# Design review: a minibinder against a DUF3168 domain-containing protein

The target was a DUF3168 domain-containing protein, or possibly one domain of it.

Target sequence: MSIRESIANNLVDTLQAVITPVNIKYVTREPFDFAKLSSAQFPAILVRSAGEDREDSSIGGSITQRMATINYDLICYVKGSVIDTARNNIIAAIEDGLDVDRSRGGFALDTQITQVEIDEGSIDPVGGVIITVRVLYQYNRGAT

Starting binder: SAEELRRRARELLRRADEAIEEIERRGGSAPFLRRHREIAHDEQPELVGDPKADRLFGEFLDAFEAFLERQEAQ

Predicted complex (target, then binder):
């Protein structure tokens, strides 16, 4: 199993375990029809990898090590009587959940939220948030 | 069929690209529409497909089409 696959699995498992300030009900890597989810399945999150940058880790160390930054989009679907509150609650839940262990179970050096975007208003009564997560990890050149 | 799903996805991609261009021309942004557009592009079924994945993609396209129709009505 690749480091990337292990990080992705950790993200899903970590988010699925979040219960405060809102219980994250459904986390998947497979696209789904949010209109067919029951209300009990909200908040729902689609986890997608969104690209990776790699560079040599040359400062003070071996040239066999490389650094990688992989981006994930967390596409979040929420419901609530006040939709902006529901959006804020899922953002806080994800921030707190990911901060418990920034190492992604030991597969990464760090996890950061780098961007939060809200939907353009056309999926009412469902609200949307996109959270971009940057994961920094290190690997040995040729260890594939 | 995978061929029908791919044809449907390409039509929705065309419509989504037009909607995104219109929003951005007006100085707005369309992050949710872009992400759904990216899913529709990247998850198109292969000719020798996985029936479960193809069904889930079809359900996604249903949601995407409904989303796009609401966006276009604005």
């Amino acid at each position: 199993m690749s480091i990337r696959e292990s990080i992705a699995n950790n993200l899903v498992d970590t988010l699925q375990a979040v219960i405060t300030p809102v219980n994250i009900k459904y986390v998947t890597r497979e696209p789904f029809d949010f209109a067919k989810l029951s209300s009990a399945q909200f908040p729902a999150i689609l986890v997608r990898s969104a690209g990776e940058d790699r560079e040599d880790s040359s400062i003070g160390g071996s040239i066999t090590q490389r650094m990688a930054t992989i981006n994930y989009d967390l596409i979040c679907y929420v419901k609530g009587s006040v939709i902006d509150t529901a959006r804020n609650n899922i953002i806080a839940a994800i921030e707190d959940g990911l901060d418990v262990d920034r190492s992604r179970g030991g597969f990464a050096l760090d996890t950061q939220i780098t961007q939060v975007e809200i939907d353009e208003g056309s999926i009412d009564p469902v609200g949307g948030v996109i959270i971009t997560v940057r994961v920094l990890y290190q690997y040995n050149r040729g260890a594939t | 069929s995978a061929e029908e799903l791919r044809r449907r996805a390409r039509e929705l991609l065309r419509r989504a690209d037009e909607a995104i261009e219109e929003i951005e021309r007006r100085g707005g942004s369309a992050p949710f529409l872009r992400r759904h557009r990216e899913i529709a592009h990247d998850e198109q079924p292969e000719l020798v497909g996985d029936p479960k994945a193809d069904r889930l993609f079809g359900e996604f396209l249903d949601a995407f089409e409904a989303f796009l129709e609401r966006q276009e009505a604005q």

Every structure and outcome below was predicted by computation, and none was measured.

## Helix 3 and the target's loops

The first candidate combined p.Leu56Ile and p.Gln71His. Binder Leu56 had packed against target Glu30, and Gln71 had hydrogen-bonded to target Ser122. By the model, it was less likely to bind than the starting design. Ile56 only grazed the target, and His71 touched Ser122 without the hydrogen bond; either loss could have been responsible.

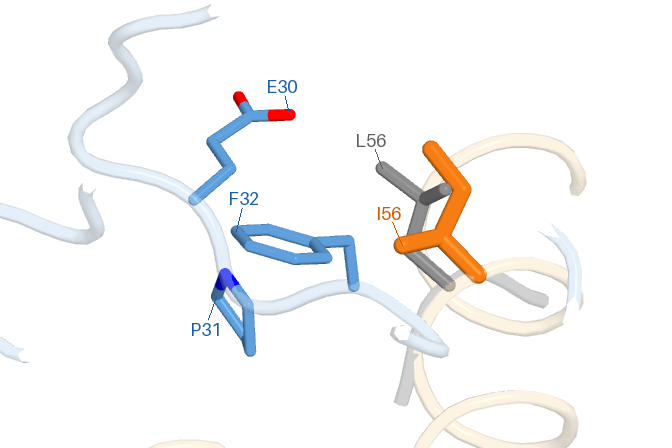
The p.Leu56Ile site beside target Glu30, Pro31 and Phe32, with the old side chain gray, the new one orange and target residues blue. Dashes in these pictures mark polar contacts in a single prediction; the discussion ignores those that don't recur across predictions.

## Contacts around the target's strands

Next came p.Phe32Ala with p.Ile39Ala. Binder Phe32 had nestled among target Ile75, Tyr77, Asp119, Ile123, Gly128, Val129 and Ile130, while Ile39 lay against target Pro31 and Arg48. Predicted binding became far less likely. No reliable placement emerged, probably because two alanines left too much hydrophobic surface uncovered.

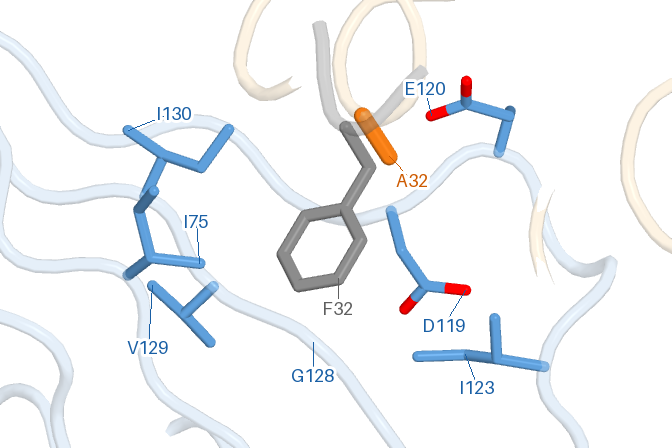
The p.Phe32Ala substitution overlaid on the earlier pose, near target Ile75, Ile123 and Ile130.

Another candidate paired p.Phe32Met, in that same pocket, with p.Arg70Ala, removing an arginine that had hydrogen-bonded to the backbone of target Ser122 and Asp124. The modelled chance of binding barely moved. Met32 kept most of the ring's contacts, whereas Ala70 made no lasting ones. A flexible hydrophobic chain apparently could fill the pocket, and Arg70 seemed dispensable in this pairing.

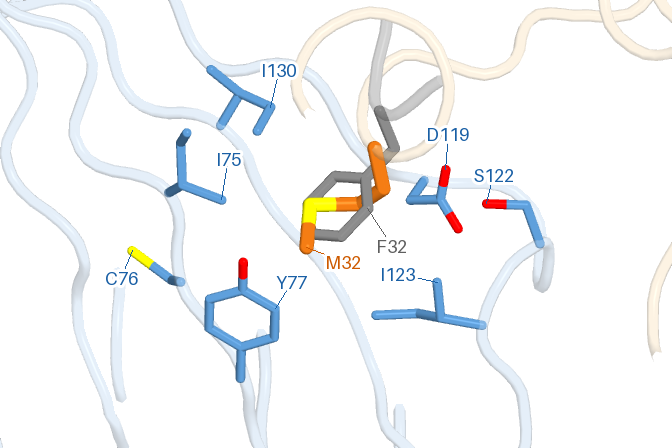
The p.Phe32Met site among target Ile75, Tyr77, Ile123 and Ile130.

## Beside target Glu30 and Pro31

On its own, p.Leu56Tyr put an aromatic ring where leucine had met target Glu30. The model judged this candidate less likely to bind. Tyr56 still touched Glu30, but the salt bridge to target Arg48 passed from binder Glu43 to Glu38, and Arg70 left target Ile123. The added bulk may have disturbed the fit.

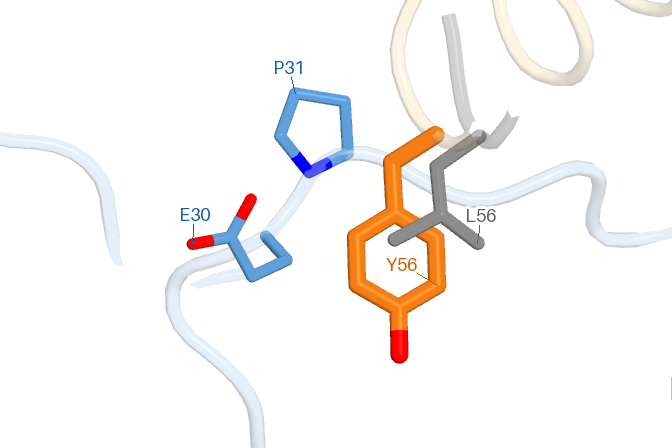
The p.Leu56Tyr site beside target Glu30 and Pro31.

The substitution p.Glu59Arg reversed a charge that had only brushed target Asp33 and Lys36. Binding was predicted to be about as likely as before. In a shifted pose, Arg59 formed a salt bridge with target Glu30 and a hydrogen bond to the target's Pro31 backbone, while binder His36 lost target Tyr77. Gains and losses plausibly cancelled.

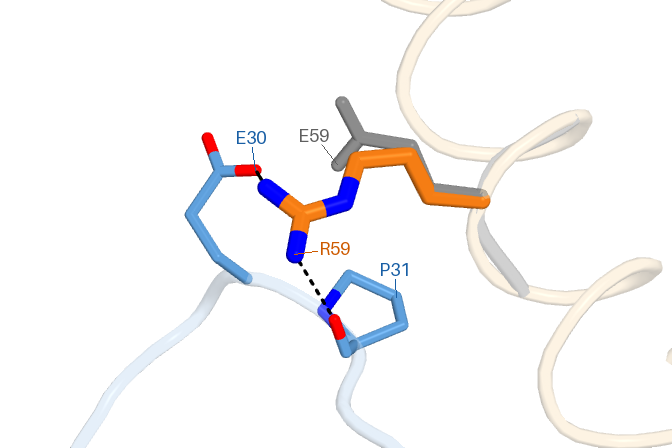
The p.Glu59Arg site near target Glu30 and Pro31, with the old binder overlaid on the new pose.

## Along helix 2

In p.His36Glu with p.Gly58Ala, the histidine had packed on and hydrogen-bonded to target Tyr77, and the glycine had made no lasting contact. This pair was far less likely to bind, by the model, and its position was uncertain. Partly burying a carboxylate may have been costly, though Ala58 could also have contributed.

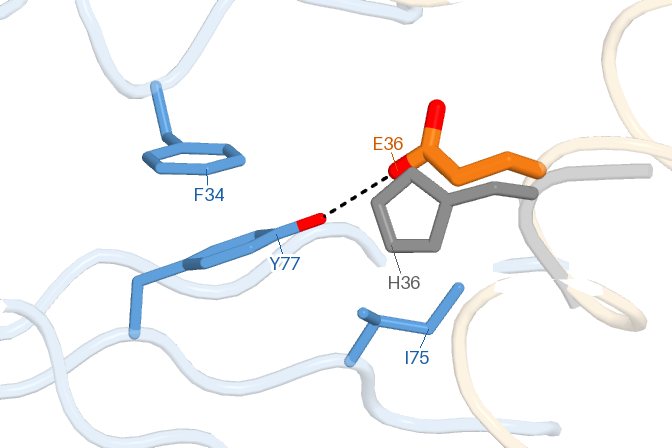
The p.His36Glu site near target Phe34, Ile75 and Tyr77.

The following candidate carried p.Phe32Lys and p.Glu59Asn, changing the pocket residue and the glutamate that skimmed target Asp33 and Lys36. Its predicted prospects of binding fell sharply. No dependable pose was found. A charge among the target's isoleucines was the likelier cause, since position 59 had tolerated arginine.

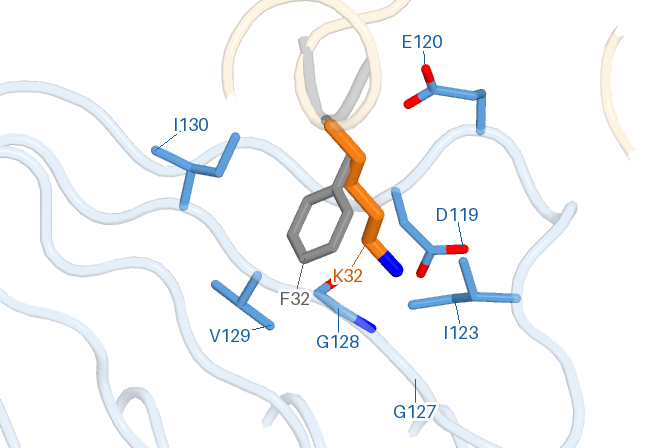
The p.Phe32Lys substitution overlaid on the earlier pose, near target Asp119, Ile123 and Ile130.

With p.Ile39Leu, an isomer replaced the residue resting on target Pro31 and Arg48. The model rated binding far less likely and could not place the binder confidently. Hydrophobicity was essentially unchanged, so isoleucine's branching close to the backbone probably mattered to the fit.

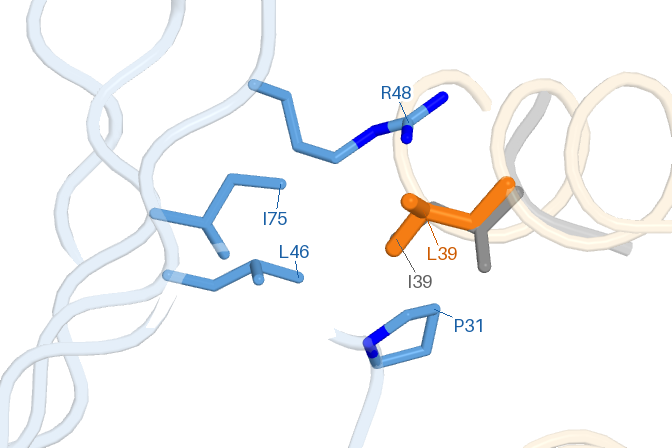
The p.Ile39Leu site among target Pro31, Leu46, Arg48 and Ile75.

In the loop before helix 2, p.Ala30His enlarged a residue that had just reached target Glu120. This candidate came out less likely to bind in the prediction. Its pose was uncertain, leaving no contacts to explain the result, although crowding was possible.

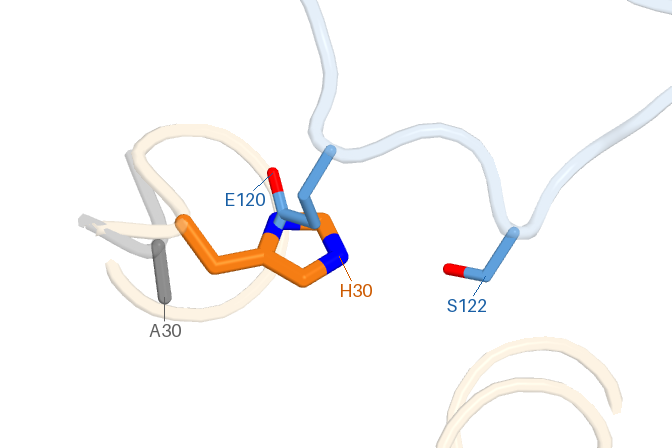
The p.Ala30His substitution overlaid on the earlier pose, near target Glu120 and Ser122.

## Across the binder's helices

The pair p.Leu13Ile and p.Phe67Met changed a helix 1 residue with no lasting target contact and a ring packed against target Ser122 and Ile123. By the model, binding became more likely, and both substitutions entered the running best. Ile13 stayed off the interface, Met67 kept Ile123, and binder Glu59 gained a salt bridge with target Lys36. Methionine's flexibility may have let the helix settle, but neither change was tested alone.

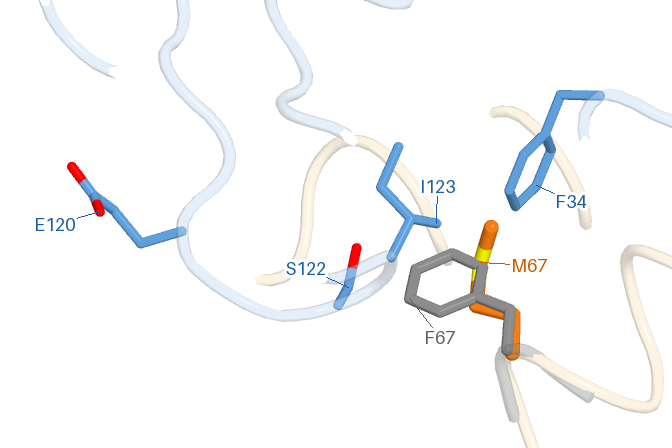
The p.Phe67Met site near target Phe34, Ser122 and Ile123.

On that background came p.Pro31Phe and p.Ala63His. Binder Pro31 had touched target Glu117 and Asp119, and Ala63 had sat against target Asp33 and Phe34. A steep drop in the modelled likelihood of binding followed, with no trustworthy pose. Either larger residue could have clashed, and losing proline may have altered the start of helix 2.

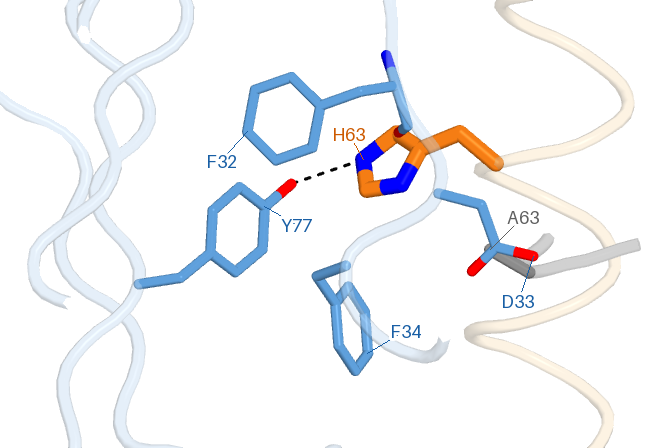
The p.Ala63His site beside target Phe32, Asp33, Phe34 and Tyr77.

Then p.Pro45Leu was combined with p.Leu56Ser. Binder Pro45 had no persistent target contact, and Leu56 by now only grazed target Pro31. The candidate was far more likely to bind, by the model, and became the running best. Ser56 hydrogen-bonded to the target's Pro31 backbone, although binder Asp42 lost its salt bridge with target Arg48. A small polar residue may have suited this edge better than leucine, isoleucine or tyrosine. Leu45 stayed clear of the target but might have steadied helix 2, so the credit could not be divided.

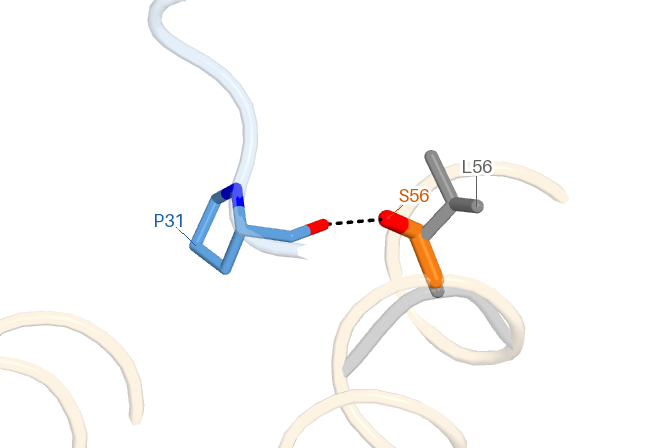
The p.Leu56Ser site beside target Pro31.

The next candidate joined p.Arg35Val and p.Phe60Leu. Binder Arg35 had lain across target Ile75 and Ile130 while forming salt bridges with Asp73 and Glu117; Phe60 had packed on target Pro31 and Phe32. The prediction made binding less likely. Val35 and Leu60 kept those hydrophobic contacts, but both bridges vanished, as did the Ser56 hydrogen bond. Binder Arg34 picked up Glu117, apparently without making up the loss.

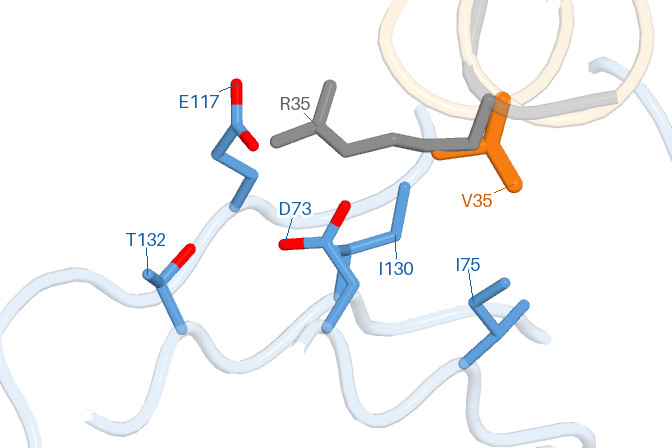
The p.Arg35Val site among target Asp73, Ile75, Glu117 and Ile130.

In helix 1, p.Glu18Ala removed a charge with no sustained target contact. The model found binding about equally likely, and the substitution was not kept. Ala18 also stayed off the interface, consistent with a position that mattered little to recognition.

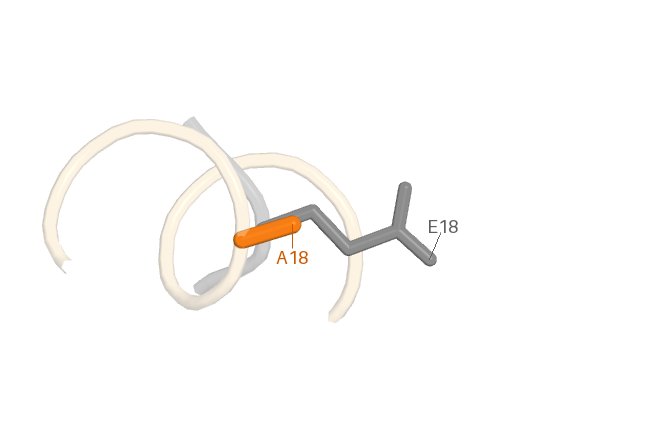
The p.Glu18Ala site, with no target residue close enough to draw.

## Around target Tyr77

The same p.Glu18Ala was then paired with p.His36Phe, replacing the hydrogen-bonding partner of target Tyr77. Binding was less likely, according to the model. The pose shifted, Phe36 packed on target Ile75, and binder Ile39 and Glu43 left target Pro31. As Ala18 alone had been neutral, the likely cause was a ring unable to make the hydrogen bond.

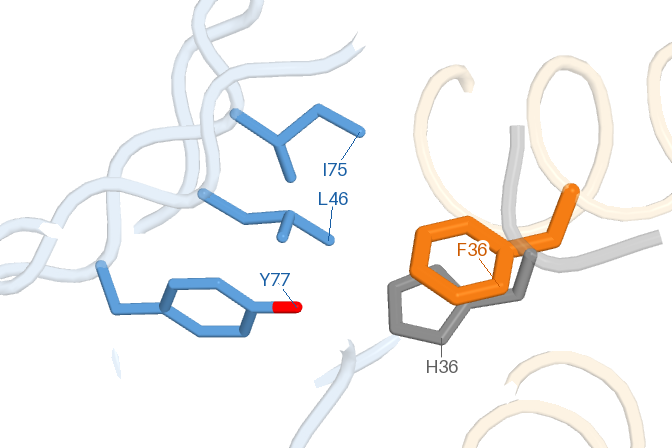
The p.His36Phe site near target Leu46, Ile75 and Tyr77.

A single substitution, p.His36Tyr, again changed the histidine bonded to target Tyr77. It raised the predicted likelihood of binding and joined the running best. Tyr36 kept the hydrogen bond, and binder Met67 gained contact with target Ser122. Set beside phenylalanine and glutamate, this suggested a preference for an uncharged ring with a polar group.

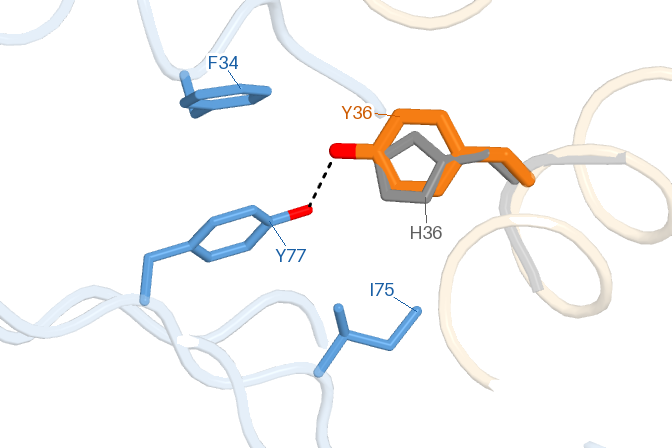
The p.His36Tyr site near target Phe34, Ile75 and Tyr77.

Another pair, p.Phe32Gln and p.Glu43Asn, changed the pocket residue and a glutamate that had touched target Pro31 and formed a salt bridge with Arg48. By the model, it was far less likely to bind. No convincing pose remained. A polar amide probably suited the pocket poorly, though removing Glu43's charge may also have hurt.

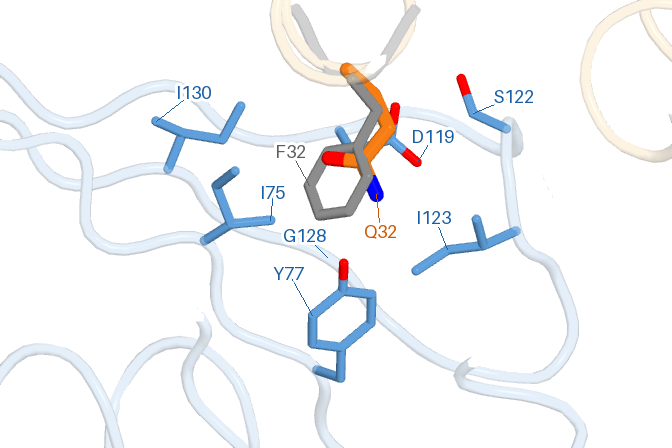
The p.Phe32Gln substitution overlaid on the earlier pose, near target Ile75, Tyr77, Ile123 and Ile130.

## What the target wants from a binder

The best design carried p.Leu13Ile, p.His36Tyr, p.Pro45Leu, p.Leu56Ser and p.Phe67Met. It had a confidently modelled interface and was predicted to be far more likely to bind than the start.

Final binder: SAEELRRRARELIRRADEAIEEIERRGGSAPFLRRYREIAHDEQLELVGDPKADRSFGEFLDAFEAMLERQEAQ

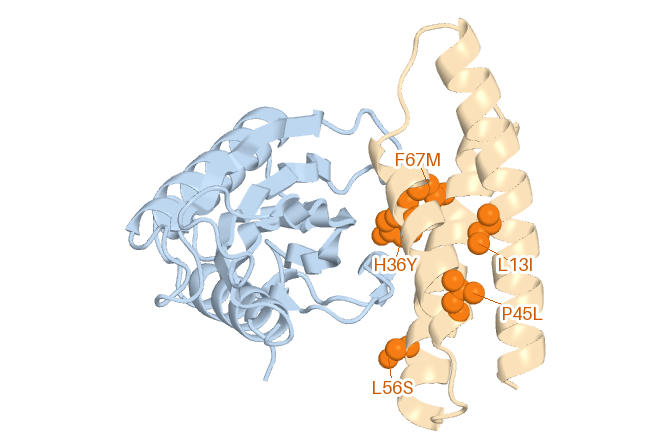
The final complex, with the target pale blue, the binder pale orange and side chains that differ from the start shown as orange spheres.

The predictions favored an interface carried by helix 2. Binder position 32 needed a sizeable hydrophobic residue, phenylalanine or methionine, for the pocket around target Ile75, Ile123 and Ile130. They also favored tyrosine at 36, hydrogen-bonded to target Tyr77, and isoleucine at 39, against target Pro31 and Arg48. On evidence from paired changes, Arg35 was worth keeping for target Asp73 and Glu117, and Glu43 for target Arg48.

On helix 3, the model favored serine at 56 and methionine at 67, accompanied by Leu45 and Ile13 respectively, though the Ser56 hydrogen bond was not evident in the final interface. Alanine at 63 fitted against target Asp33 and Phe34.

The clearest predicted liabilities were leucine at 39, phenylalanine at 36, tyrosine at 56 and histidine at 30. Small, polar or charged residues at 32, glutamate at 36 and bulky rings at 31 or 63 also looked best avoided, although each was tested only alongside another substitution.